# Fitting a minibinder to a transposase DDE domain

The starting design was a 63-residue minibinder, with a helix and a four-stranded sheet, set against a transposase DDE domain from Enterobacterales.

Target sequence: MNVPLRCPDYSCVSRRAKSVNVSFKTPTRGEIAHLVIDSTGLKVFGEGEWKVKKHGQERRRIWRKLHLAVDSKTHEIICADLSLNNVTDSEAFPGLIRQTHRKIRSAAADGAYDTRLCHDELRRKKISALIPPRKGAGYWPGEYADRNRAVANQRMTGSNARWKWTTDYNRRSIAETAMYRVKQLFGGSLTLA

Starting binder: MKELIEELAKVTGVRPEDLELIAEAEDFPGIYVAEAKNGDIYIFFIEDPEKDDYDVFRFKPEQ

Here is the predicted structure of the unmutated complex.
Amino acid sequence: MNVPLRCPDYSCVSRRAKSVNVSFKTPTRGEIAHLVIDSTGLKVFGEGEWKVKKHGQERRRIWRKLHLAVDSKTHEIICADLSLNNVTDSEAFPGLIRQTHRKIRSAAADGAYDTRLCHDELRRKKISALIPPRKGAGYWPGEYADRNRAVANQRMTGSNARWKWTTDYNRRSIAETAMYRVKQLFGGSLTLA
Amino acid sequence: MKELIEELAKVTGVRPEDLELIAEAEDFPGIYVAEAKNGDIYIFFIEDPEKDDYDVFRFKPEQ
């Protein structure tokens, strides 16, 4: 039996008790069965995102990407990080994953993460890598058996479709998790009492 | 934006004048990035507005 995260009920308290500290969600504990990693662009606020730089914007480091790792079962956001636009998804991946010390059984990401850097990080942490090889991928010499098995499957079948089916790659996408949160947050206007 | 800043300031304990909303996620509504005067960065995930239920990550960006 899982002793899950207990989320405090805050709905009416904030209107009546300004001195009450807002409680953050209590995170889940234990092993993460399936982690999903992805990224999204950031829409920077201010006068013309591309036209005007405020004098202090250099100190803000104009963040361009948000990197996320989400537990596909619980929808919990496990890791989050920011980067400038010149950092690739795969370059941000090791730092993102290192934010948690929880054991992770498998991790899924799209083909942008099909790099030695990402596979090395997952192998070091003993996490099963569910990353589709890029079209036309070649084998990698060395200890990349999981990846090379996926490449062999791609070459044999002409696509990643069979590999995705046999590895259950599509359990829950990060987009589906984000859509779930959208439905929870913005079905209507935000109102403060 | 002012109403959002005041809510984020209340959640984090940072004064509203010391907190600036700097970005939102393009593909996921309800996700915002704010910067505090001391350089701390907050990523704010609005979970349930009826319950004032928020997930917040605080970190110092790589220098």

The binder's first strand paired with the target's K43–F45 strand. Binder I31, V33, I43, F45 and F57 covered a mostly hydrophobic surface that included target L42, L66, L68, I77, A80 and L82. All structures and outcomes here are model predictions, and experiments might disagree with them. Each trial made substitutions in the binder and was compared with the current lead, initially this design.

## Trial 1

E24K, Y32H, I43Y and K51T together were far inferior by the score. The variant could not be placed reliably, so its contacts are unknown. Binder I43 had rested against target L66 and L82, where a tyrosine may be too bulky, but any of the substitutions could have contributed.

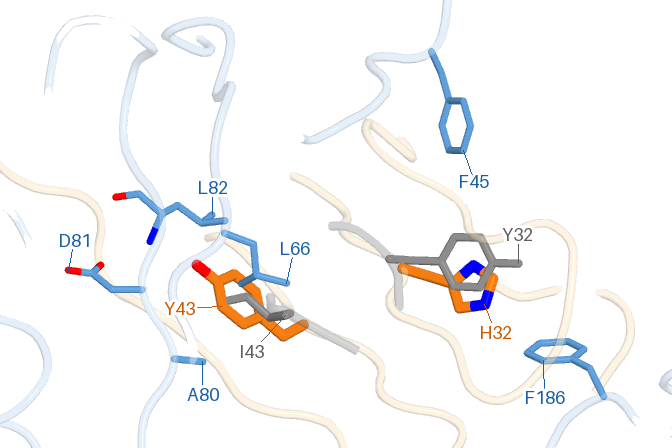
I43Y and Y32H are overlaid on the earlier pose near target F45, L66 and L82, with old side chains gray, new ones orange and target residues blue. Each close-up shows one of several predicted models, with close polar atoms joined by dashes; some don't hold up in repeat predictions, and the text doesn't count them.

## Trial 2

D27S, F28Y, K51R and D55K were predicted to stabilize the complex, and all were carried forward. The pose shifted. Binder S27 kept the hydrogen bonds to target T40, while its loop neighbor Y28 retained the phenylalanine's contacts, reached target I174 and A178, and hydrogen-bonded to target D38. On strand 4, binder K55 formed a salt bridge with target E76 and a hydrogen bond to the I77 backbone. Binder R51 met target F24. The added polar partners plausibly helped, though the credit cannot be divided.

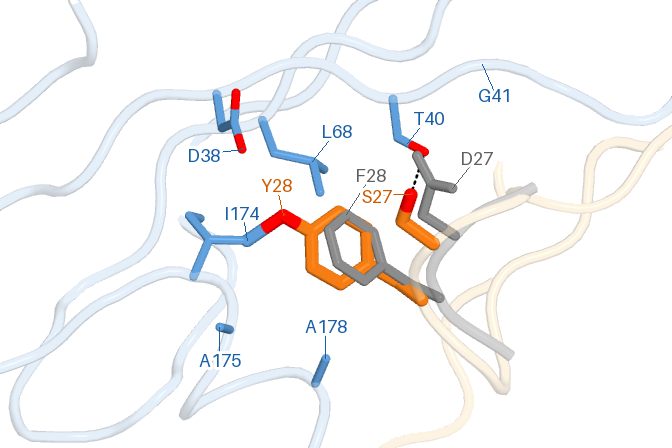
F28Y and D27S are shown with target D38, T40, L68, I174 and A178.

## Trial 3

With E20Q, A23K, E24D and I43Q, the design was predicted to bind far worse. No trustworthy pose emerged. Binder A23 had faced target V44, and binder I43 had touched target L66, A80 and L82. Putting charged or polar groups against these nonpolar residues was probably costly.

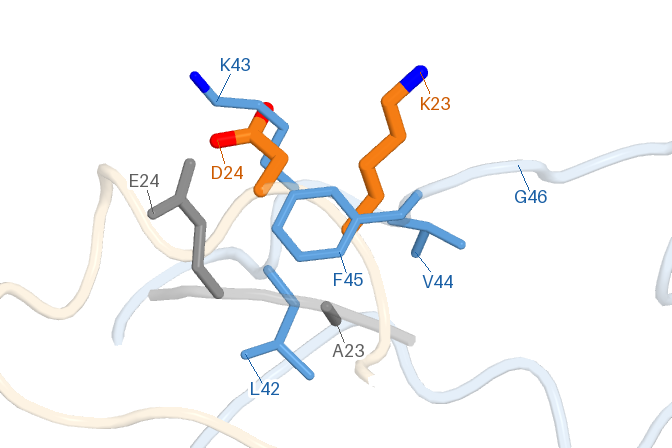
E24D and A23K are overlaid on the earlier pose beside target L42 through G46.

## Trial 4

E20D, P29D, E35D and Y54N proved inferior by the score. Binder D20 and D35 gained salt bridges to target R61 and R60, respectively, and N54 remained peripheral. However, the pose moved, loop position 29 traded target V182 and L185 for M179, and binder K55 lost its hydrogen bond to target I77. Those losses may have outweighed the new charge pairs.

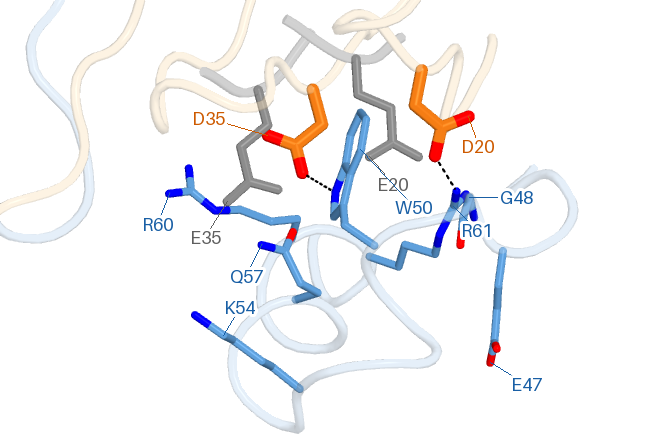
E20D and E35D appear with target W50, R60 and R61.

## Trial 5

L21V, Y54F, F59Y and K60H were predicted to destabilize the complex. Binder V21 still met target F45, F54 made a backbone hydrogen bond with target V22, and H60 hydrogen-bonded to target R16. Yet binder Y59 only grazed target V13, where phenylalanine had sat firmly, and binder P29 left target L185. Looser nonpolar contact is a possible explanation.

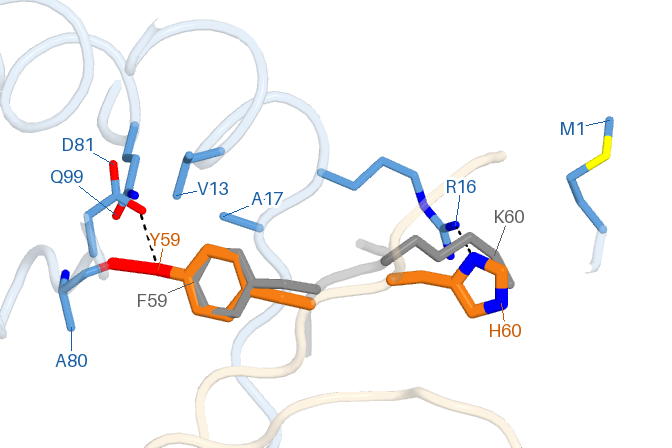
F59Y and K60H are shown near target V13, R16 and D81.

## Trial 6

Combining A23R, F45L and R51M gave a design predicted to bind much worse. Its position on the target was uncertain. Arginine may have crowded target V44, while leucine may have underfilled the space that binder F45 occupied against target L68, I77 and A80. The trial did not separate these effects from that of R51M.

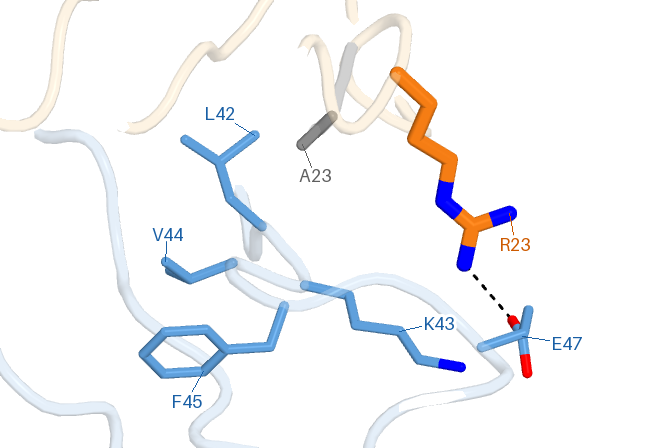
A23R is shown beside target L42, K43, V44 and F45.

## Trial 7

E20A, P29A and V33Y left the score about level, and the current lead stayed. On strand 2, binder Y33 preserved the valine's contacts with target L42 and L82 and added a hydrogen bond to target R64. Binder A20 touched target W50, but A29 barely reached target V182, and binder I31 lost target L66. Gains and losses may have cancelled.

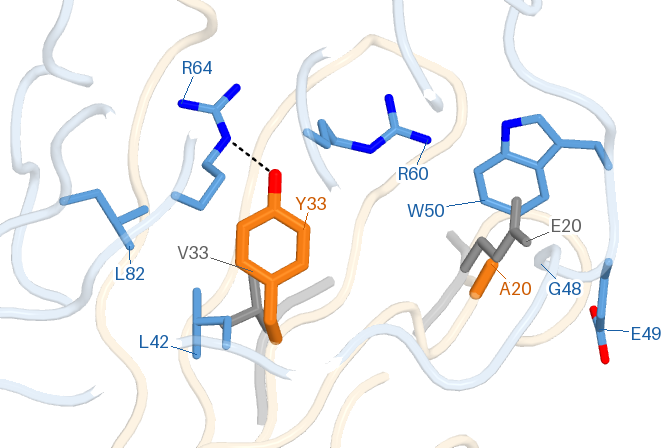
V33Y and E20A are drawn with target L42, W50, R64 and L82.

## Trial 8

The set E20Y, I46V, D48N and K55D was inferior by the score. In a shifted pose, binder D55 hydrogen-bonded to target S23 but gave up the lysine's links to target E76 and I77. Binder V46 lost the backbone hydrogen bond to target R181, N48 met target L185, and Y20 made little contact. Reversing the charge near target E76 is a likely contributor, consistent with trial 2.

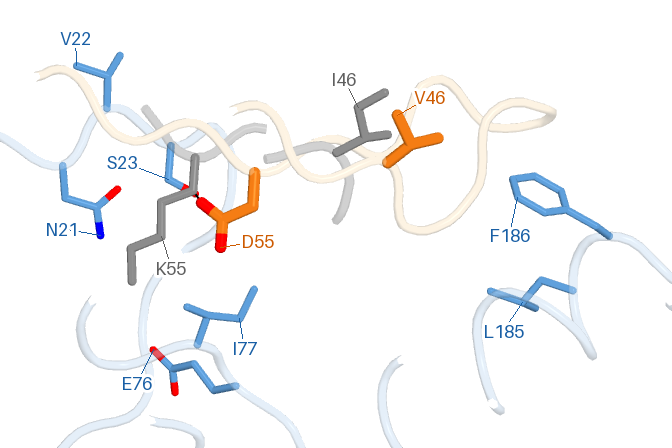
K55D and I46V are shown with target S23, E76, I77, L185 and F186.

## Trial 9

E47L alone was superior by the score and joined the current lead. This binder loop position lost its salt bridge to target K25, and the leucine only brushed target R181 and V182. Nearby contacts rearranged, with binder Y28, P29 and P49 meeting target M179, K183 and F186, respectively. The loops may have settled more comfortably, but the leucine's own contacts do not explain the gain.

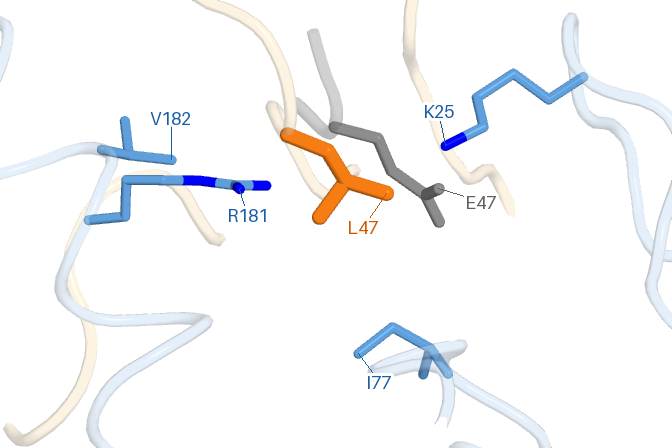
E47L is shown among target K25, I77, R181 and V182.

## Trial 10

E35F was predicted to bind about as well as the current lead and was not kept. The strand 2 glutamate had lacked a consistent partner, whereas phenylalanine lay against target W63. That aromatic contact apparently added little.

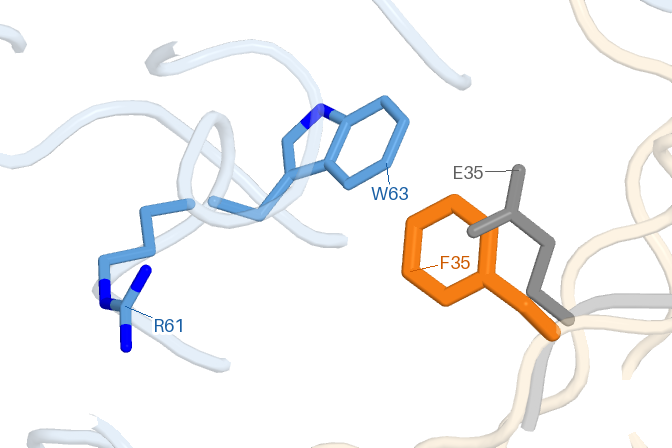
E35F appears beside target R61 and W63.

## Trial 11

F57Y was predicted to destabilize the complex severely. On strand 4, binder F57 had lain along target I77, I78, C79 and A80. Tyrosine gained a hydrogen bond to the I77 backbone but lost I78 and C79. The pose shifted, binder I43 left target A80 and D81, and binder K55 lost its salt bridge. The site seems too snug to accept a hydroxyl without disturbing its neighbors.

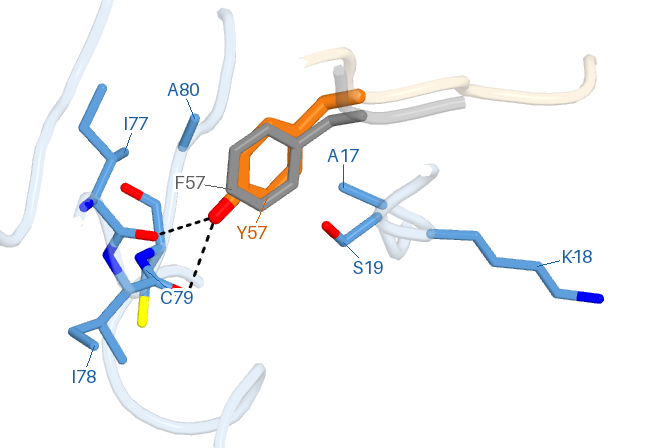
F57Y is drawn with target I77, I78, C79 and A80.

## Trial 12

E35S, L47A and E62R were far inferior by the score. Binder S35 found no steady partner, A47 skimmed target R181, and R62 skimmed target W63 rather than R16. The binder moved, losing the Y28 and P29 contacts with target M179 and K183. Removing the leucine may have undone the arrangement from trial 9, but such light contacts hardly explain so large a drop.

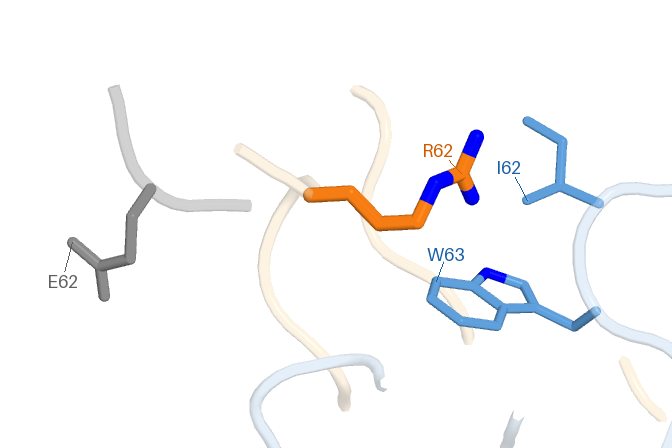
E62R is shown near target I62 and W63, with the old binder overlaid on the new pose.

## Trial 13

E24R, I41L, P49A and P61Q made little difference to predicted binding and were not retained. Binder R24 kept the backbone pairing with target K43 despite their like charges, suggesting that the main chain matters most there. Binder L41 exchanged target V13 for L82, A49 lost target F186, and Q61 had no lasting contact.

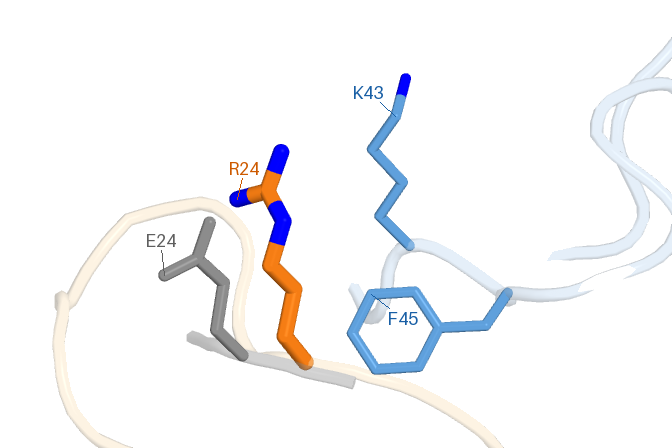
E24R is shown against target K43 and F45.

## Trial 14

E20R, I46T and D53I were predicted to bind better and entered the current lead. On strand 1, where glutamate had lacked a stable partner, binder R20 hydrogen-bonded to the backbone of target G48 and E49 and lay against W50. Binder T46 made no persistent contact, and I53 just reached target F24. Arginine's reach and hydrogen-bond donors suit this target loop, making it the likeliest contributor, although it was not tested alone.

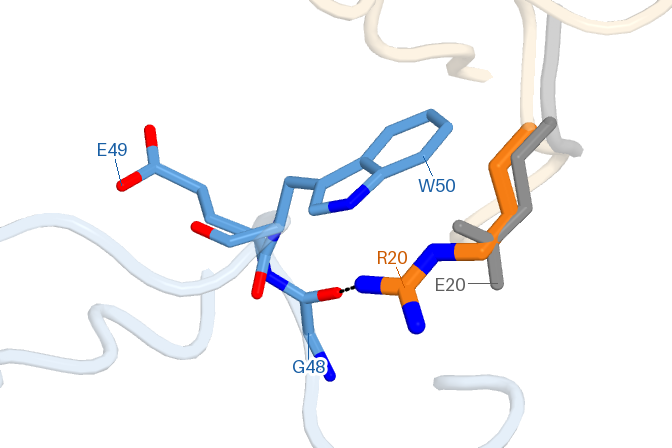
E20R is drawn with target G48, E49 and W50.

## Trial 15

D18G, I22L, Y28L and I31Y were predicted to destabilize the complex greatly. Binder L28 touched target T40 but lost the tyrosine's contacts with target L68 and A175, while the larger Y31 extended from target L66 to L68 and I77. Binder G18 made no steady contact, and L22 kept its backbone pairing but lost target G48, as did R20. The redistributed bulk may have driven the accompanying shift in pose.

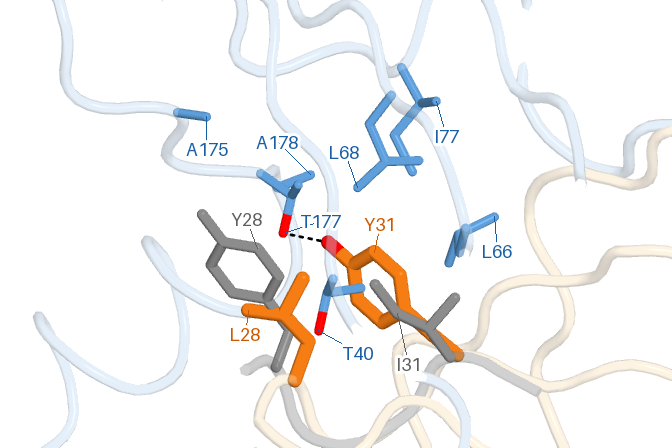
Y28L and I31Y are shown with target T40, L66, L68, I77 and A175.

## The final design and what the target favors

The design from trial 14 was the best overall, far superior to the start by the score and with a confidently predicted interface. It carried E20R, D27S, F28Y, I46T, E47L, K51R, D53I and D55K.

Final binder: MKELIEELAKVTGVRPEDLRLIAEAESYPGIYVAEAKNGDIYIFFTLDPERDIYKVFRFKPEQ

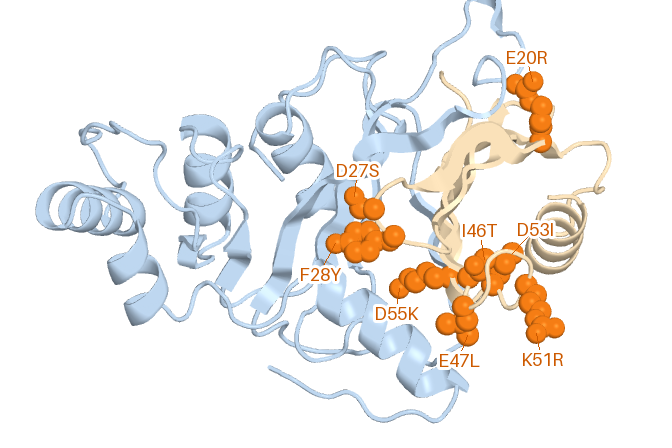
The final complex has the target in pale blue, the binder in pale orange and side chains that differ from the start as orange spheres.

The predictions favor a binder that pairs backbone with the target along both sheet edges: binder 22, 24 and 26 with target F45, K43 and G41, and binder 54, 56 and 58 with target F24, V22 and V20. Between them, they favor nonpolar side chains, with a small alanine at binder 23, isoleucines at 31 and 43, and phenylalanines at 45 and 57.

Around that core, the favored binder residues are an arginine at 20 for the target's G48–W50 loop, a tyrosine at 28 near target L68 and A175, and a lysine at 55 for target E76. Each arrived with other substitutions, whereas leucine's advantage over glutamate at 47 was seen in isolation.

The clearest thing to avoid is tyrosine at binder 57. Grouped substitutions also argue, less firmly, against long charged residues at 23, polar or bulky ones at 43, and an acid at 55. New hydrogen bonds or salt bridges are not expected to pay if they cost the fit of the hydrophobic core.